# Designing a helical minibinder against a DUF1905 protein

An arginine projects from a strand of the target, a DUF1905 domain-containing protein from the Terrabacteria group, offering both a positive charge and a long flank to pack against. Our 93-residue minibinder lays two helices across a site that includes this arginine, several loops and a helical surface.

Target sequence: MDTQRRFRTTVSVDQRGRTIVPIPFDPDEAWGAKPRHPVRGSVAGCSMRGTVEKQEDGPLVTLGPAWTQVPLRDGAEVEVVLEPEGPQRADLAPDIAAALDSEPDAATFFDSLAQFYRKAWLRWIDSTKRNPEQRPVPIAEMVRHLQEGRKERP

Starting binder: SLKQLQDDIVRQEQFIEEKFEQLQDRSFASGGEERAILERNMKEAYRLGSKLEALNKAVQEAMFEPSPEIYQELLAKFEEILREIREFVREIR

In silico complex, binder last:
Amino acid sequence: MDTQRRFRTTVSVDQRGRTIVPIPFDPDEAWGAKPRHPVRGSVAGCSMRGTVEKQEDGPLVTLGPAWTQVPLRDGAEVEVVLEPEGPQRADLAPDIAAALDSEPDAATFFDSLAQFYRKAWLRWIDSTKRNPEQRPVPIAEMVRHLQEGRKERP
Amino acid sequence: SLKQLQDDIVRQEQFIEEKFEQLQDRSFASGGEERAILERNMKEAYRLGSKLEALNKAVQEAMFEPSPEIYQELLAKFEEILREIREFVREIR
């Protein structure tokens, strides 16, 4: 599944030098419903990390004045490439996705984790690949830890 | 610059992730004491990755109101993490 989005948009630069990057698609439709979407990518060819936040006028990313060494002008039309940081629930294997979907609090906590922890959980579950009948055990264990608010295995 | 510091942190995040994956692959094929050692090393990789992610977030926040003082503080934290990474690399052979 392709989670990357490439588009052109018109940025604004505010009085404090922040770059405002409007997003011309619904990030919840693209990547699954979340209050905030941590992303990485590029704006005008300059790499960045940021967060897509939903505003009254639509979703946008705000970048601080030091995000790049080459400032953009207010009103510039630029190419943007974005993708969510790390694995998204919409892209998980069906058994993992079903387990998280059946436990909404665990699913919400999973979505809130930094990508490193999400990847680590998924790789641990995949450690059963030679014994796939054992796969439900680490899945259930992950859900249990997430329900308890634990971001990693003990 | 904060941008350069962020790029350096990202490279270290990728490095730690690669080492974690290598340790995990070895642990799948091991048992007993060797597996226990590999799992301890994986836990250290988790810890270092967590510190790098937190520092990256702090750098992203500092980009909104940059200052030389904040830059030097974040750089010093990064240099300490680099020392821990070098020790980790020695331990995992």
């Amino acid at each position: 599944m392709d989670t990357q989005r490439r588009f052109r948009t018109t940025v604004s630069v505010d009085q404090r030098g922040r770059t405002i990057v409007p997003i011309p698609f619904d990030p919840d439709e693209a990547w699954g419903a979340k209050p905030r979407h941590p992303v990485r990518g590029s704006v005008a060819g300059c790499s960045m990390r940021g967060t897509v936040e939903k505003q009254e006028d639509g979703p946008l990313v705000t970048l601080g004045p030091a995000w790049t060494q080459v400032p953009l002008r207010d009103g510039a039309e630029v190419e943007v490439v974005l993708e969510p940081e790390g694995p998204q629930r919409a892209d998980l294997a069906p058994d993992i996705a079903a387990a998280l979907d059946s436990e909404p609090d665990a699913a919400t906590f999973f979505d809130s984790l930094a990508q490193f922890y999400r990847k680590a959980w998924l790789r641990w579950i995949d450690s059963t690949k030679r014994n796939p009948e054992q796969r439900p055990v680490p899945i259930a264990e992950m859900v249990r830890h997430l329900q308890e608010g634990r971001k990693e295995r003990p | 610059s904060l941008k350069q510091l962020q790029d350096d942190i990202v490279r270290q995040e990728q490095f730690i992730e690669e080492k974690f994956e290598q340790l995990q692959d070895r642990s799948f094929a091991s048992g007993g004491e060797e597996r226990a050692i590999l799992e301890r090393n994986m836990k250290e990789a988790y810890r270092l990755g967590s510190k790098l992610e937190a520092l990256n977030k702090a750098v992203q926040e500092a980009m909104f109101e940059p200052s030389p003082e904040i830059y030097q503080e974040l750089l010093a934290k990064f240099e300490e993490i680099l020392r821990e990474i070098r020790e980790f690399v020695r331990e995992i052979r």

All structures and outcomes here are computed predictions, and no experiment supports them. Each mutant is compared with the parent, meaning the best design so far.

## 1. Asparagine 56 to glutamine

Predicted engagement of the target intensifies with asparagine 56 to glutamine. Both amides rest against target Arg49 from the binder's second helix, but glutamine's extra methylene may improve the fit. Salt bridges also appear from binder Lys57 to target Glu85 and from binder Glu65 to target Arg16. This mutant becomes the parent.

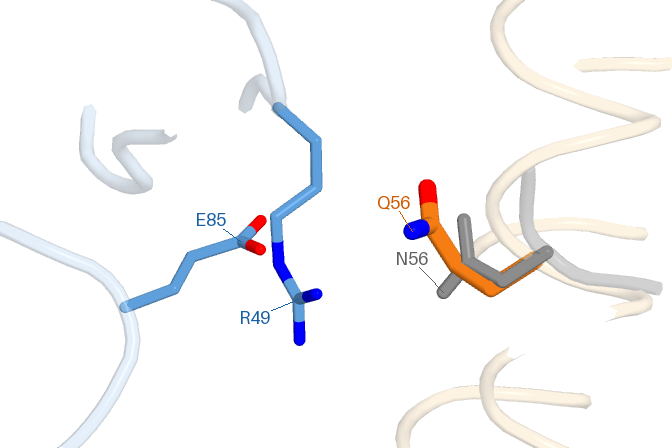
Asparagine 56 to glutamine, with the old side chain gray, the new one orange, and target Arg49 and Glu85 blue. Here and below, any dashes link polar atoms that lie close in one sampled model; some don't hold up in repeat predictions, and the text doesn't count them.

## 2. Valine 10 to glutamate

After valine 10 to glutamate, the binder is expected to bind more loosely. Either residue only grazes target Arg49 from the first helix. The acid forms no salt bridge, so it may add a cost without any return. Valine stays.

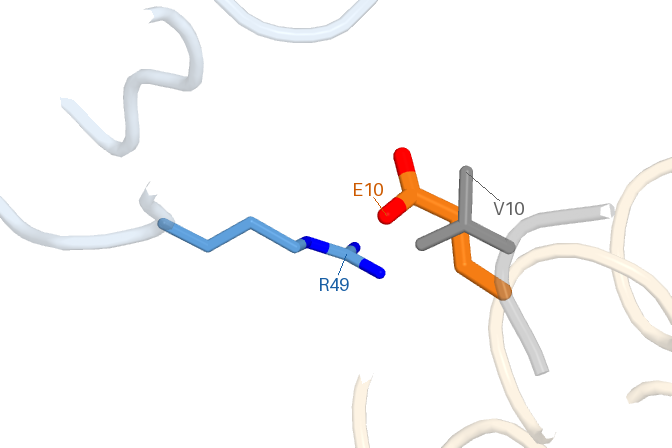
Valine 10 to glutamate, beside target Arg49.

## 3. Methionine 63 to glutamine

Methionine 63 to glutamine diminishes predicted affinity. At the end of the second helix, both residues lie against target Ala66 and Trp67 and make a backbone hydrogen bond with Ala66. Since these contacts persist, the likely problem is chemical: a polar amide suits this nonpolar patch less well.

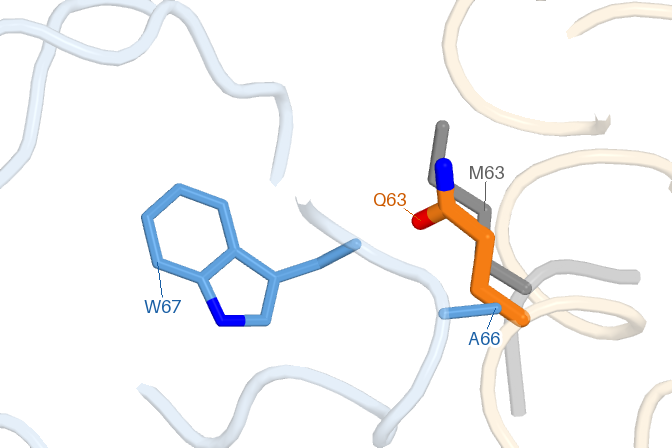
Methionine 63 to glutamine, with target Ala66 and Trp67.

## 4. Methionine 63 to tryptophan

Modelled engagement wanes sharply with methionine 63 to tryptophan. The backbone bond and the contact with target Trp67 survive, but packing shifts from target Ala66 to Met48, and binder Ile16 leaves target Phe116. Hydrophobicity alone seems insufficient here, and the slimmer, flexible methionine stays.

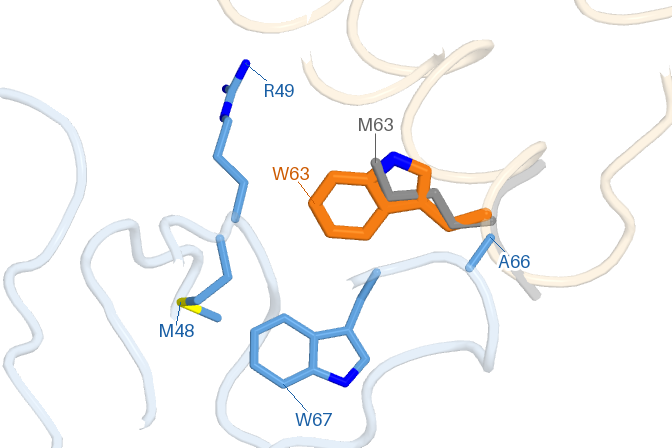
Methionine 63 to tryptophan, among target Met48, Arg49, Ala66 and Trp67.

## 5. Glutamate 21 to phenylalanine, methionine 63 to glutamine

After glutamate 21 to phenylalanine and methionine 63 to glutamine, binding is predicted to loosen. On the first helix, Glu21 leans on target Arg123, while the ring also reaches target Lys119 and Ala120. Binder Gln63 keeps methionine's contacts but is already unfavorable alone, and the broader packing does not rescue it. Neither swap is kept.

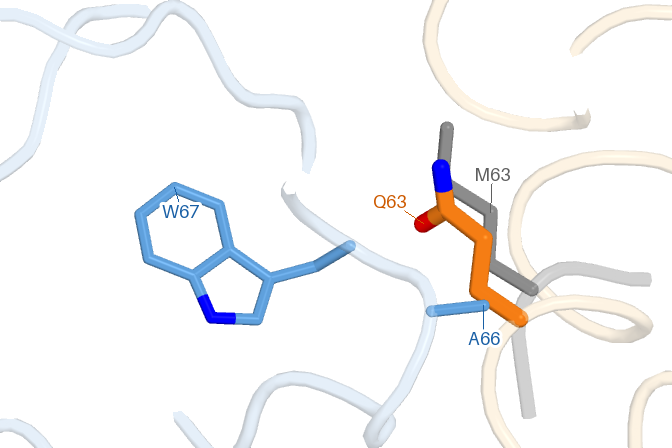
Methionine 63 to glutamine in the double mutant, with target Ala66 and Trp67.

## 6. Glutamate 13 to lysine

For glutamate 13 to lysine, computed affinity falls below the parent's. The first-helix glutamate forms a salt bridge with target Arg49, whereas lysine puts a positive charge beside it. Turning attraction into repulsion plausibly explains the loss.

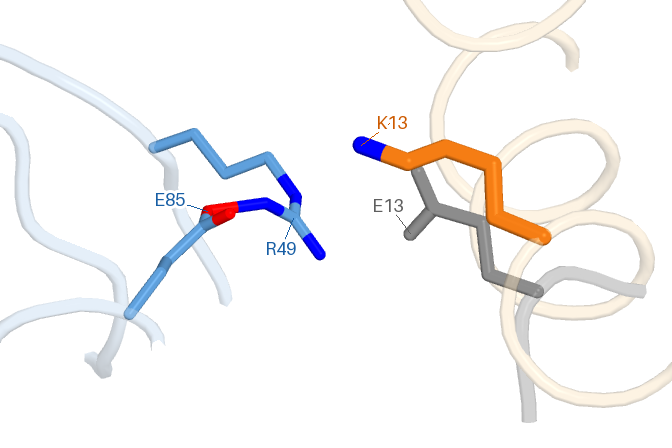
Glutamate 13 to lysine, with target Arg49 and Glu85.

## 7. Glycine 49 to leucine

Predicted engagement strengthens with glycine 49 to leucine. Glycine makes no lasting target contact from the second helix, but leucine reaches target Phe116, which binder Ile16 releases. Leucine probably helps by covering the aromatic ring, and it also favors a helix more than glycine does. This mutant is the new parent.

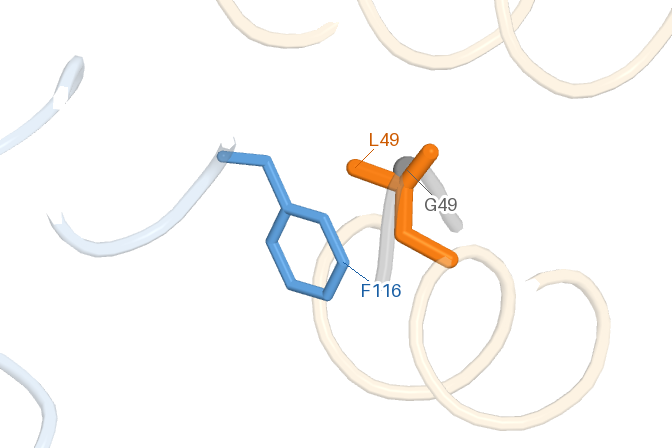
Glycine 49 to leucine, beside target Phe116.

## 8. Glutamine 60 to glutamate

After glutamine 60 to glutamate, the binder is expected to bind about as before. This second-helix residue still lies along target Arg49, but loses its hydrogen bond to that residue's backbone. General charge attraction may compensate, although no salt bridge forms. The parent is unchanged.

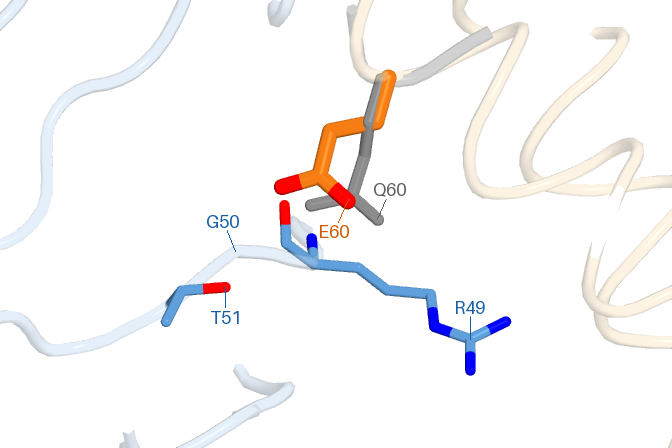
Glutamine 60 to glutamate, with target Arg49, Gly50 and Thr51.

## 9. Methionine 42 to valine, glutamine 60 to glutamate

Methionine 42 to valine with glutamine 60 to glutamate improves predicted affinity. On the second helix, Met42 has no stable target contact, and valine only brushes target Arg153. Binder Glu60 again keeps the packing on target Arg49 without the hydrogen bond. Elsewhere, binder Phe20 gains target Phe116, and binder Gln24 hydrogen-bonds to target Arg153.

Because the glutamate swap alone is neutral, the gain seems to need valine, perhaps because it lets its neighbors settle differently. Both swaps carry forward.

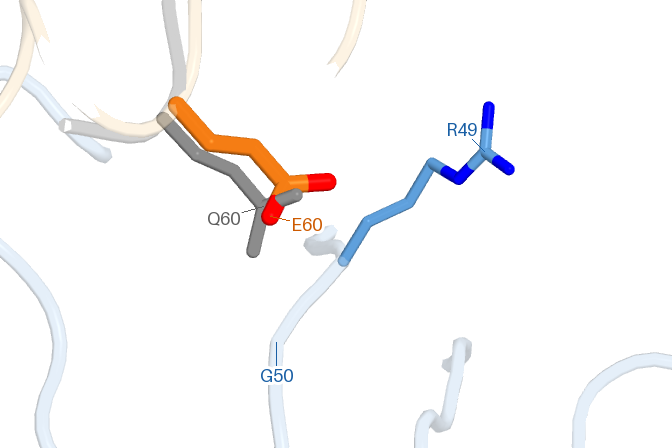
Glutamine 60 to glutamate in the double mutant, with target Arg49 and Gly50.

## 10. Lysine 43 to glutamate

Computed engagement drops steeply with lysine 43 to glutamate. The second-helix lysine forms a salt bridge with target Glu152, while glutamate finds no steady partner, presumably because the acids repel. Binder Glu13 and Glu21 also lose salt bridges, and a new one from binder Glu60 to target Arg49 does not compensate.

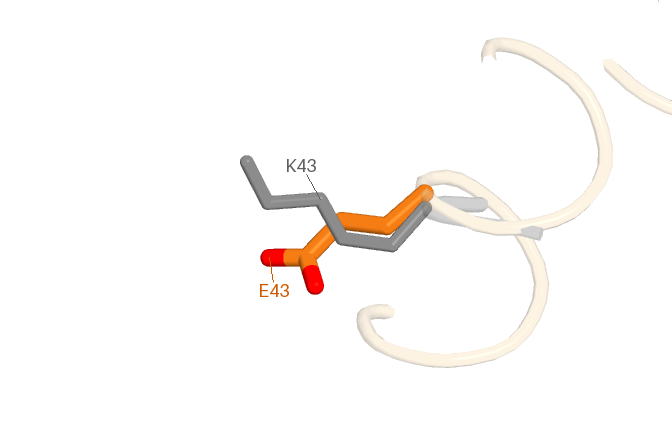
Lysine 43 to glutamate, with the old binder overlaid on the new pose and no target residue near enough to draw.

## 11. Tyrosine 46 to asparagine, glutamine 56 to alanine

After tyrosine 46 to asparagine and glutamine 56 to alanine, predicted binding is far looser. From the second helix, tyrosine spans target Phe116, Tyr117, Ala120 and Glu152 and hydrogen-bonds to the backbone of target Arg153. Asparagine scarcely reaches Phe116, and alanine all but lets go of target Arg49. Both swaps remove packing, so we cannot divide the blame.

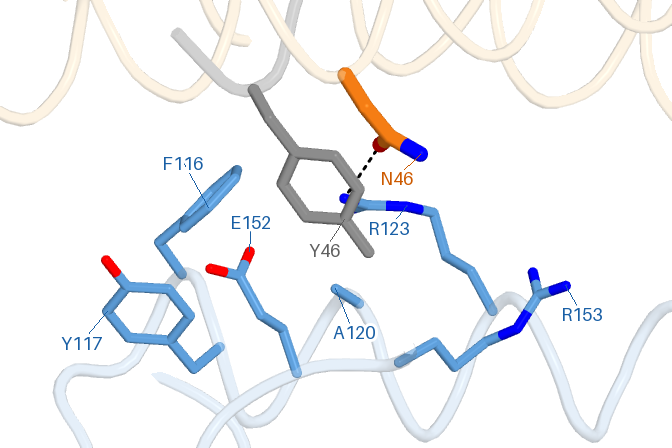
Tyrosine 46 to asparagine, with target Phe116, Tyr117, Ala120, Arg123, Glu152 and Arg153.

## 12. Lysine 3 to glutamate

Lysine 3 to glutamate greatly diminishes modelled affinity. Near the start of the first helix, lysine hydrogen-bonds to target Ser47. Glutamate instead meets target Thr68 and the backbone of Gln69. Distant binder residues Phe20, Gln24 and Phe28 each lose a contact, suggesting that the whole helix sits differently.

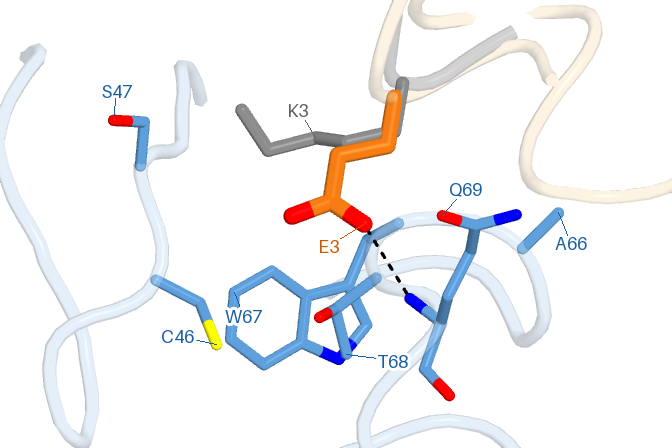
Lysine 3 to glutamate, near target Ser47, Thr68 and Gln69.

## 13. Valine 10 to glutamate, glutamate 65 to aspartate

Predicted engagement weakens greatly with valine 10 to glutamate and glutamate 65 to aspartate. Where valine only skims target Arg49, glutamate now forms a salt bridge with target Arg40. In the binder's loop, however, the shorter aspartate loses the bridge to target Arg16. That may deepen the loss, but the valine swap alone is unfavorable in an earlier parent, so both may contribute.

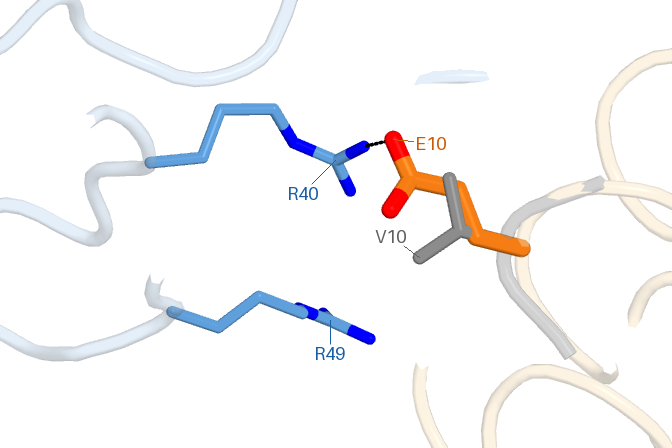
Valine 10 to glutamate in the double mutant, with target Arg40 and Arg49.

## 14. Glutamate 39 to glutamine

After glutamate 39 to glutamine, the binder is expected to bind much more loosely. The second-helix glutamate forms a salt bridge with target Arg153, whereas glutamine holds no lasting contact. The two are similar in size, which points to charge as the important property.

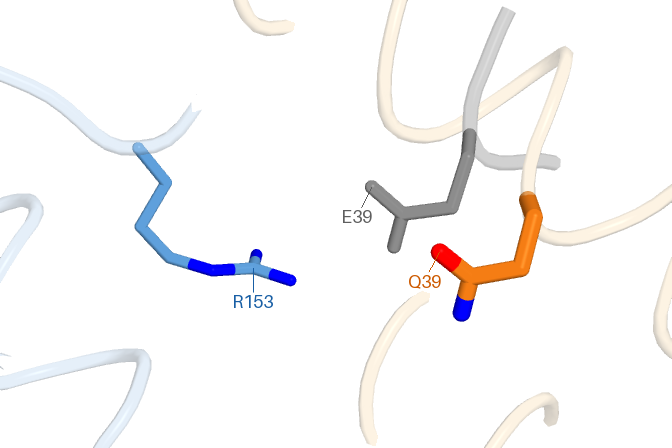
Glutamate 39 to glutamine, beside target Arg153.

## 15. Glutamine 6 to leucine, glutamate 53 to tyrosine

For glutamine 6 to leucine with glutamate 53 to tyrosine, predicted affinity declines. On the first helix, leucine gives up faint contacts with target Ser47, Met48 and Arg49. On the second, tyrosine keeps target Ala114 and adds Phe116 and Tyr117. Binder Glu13 and Glu17 lose their salt bridges, which may outweigh the added packing, though neither swap is tested alone.

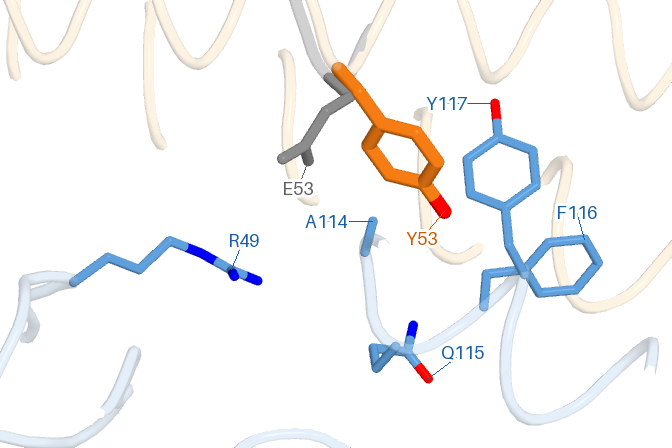
Glutamate 53 to tyrosine, with target Arg49, Ala114, Gln115, Phe116 and Tyr117.

## What the target wants

The best design is mutant 9, predicted to bind far better than the start. It carries methionine 42 to valine, glycine 49 to leucine, asparagine 56 to glutamine and glutamine 60 to glutamate.

Final binder: SLKQLQDDIVRQEQFIEEKFEQLQDRSFASGGEERAILERNVKEAYRLLSKLEALQKAVEEAMFEPSPEIYQELLAKFEEILREIREFVREIR

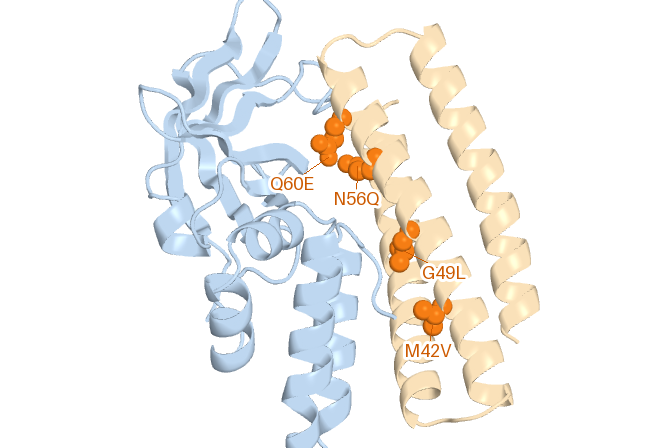
The final complex, with the target pale blue, the binder pale orange and the changed side chains as orange spheres.

The predictions favor nonpolar cover for target Phe116 and its helix, supplied by binder Phe20, Tyr46 and Leu49, with a compact valine at position 42. They also favor a flexible methionine at binder position 63 against target Ala66 and Trp67. Binder Phe28 and Phe64 pack broadly but are untested.

Around this packing, the predictions favor complementary charges. Binder Glu13, Glu39 and Glu65 pair with target Arg49, Arg153 and Arg16 respectively, and binder Lys43 pairs with target Glu152. Binder Gln56 lies along target Arg49, while binder Lys3 hydrogen-bonds to target Ser47.

In the binder, the models disfavor reversing charge at positions 3, 13 or 43, neutralizing position 39, placing glutamate at 10, putting glutamine or tryptophan at 63, and shrinking 46 and 56 together. Added contacts alone do not assure a better prediction, so judge each swap across the whole interface.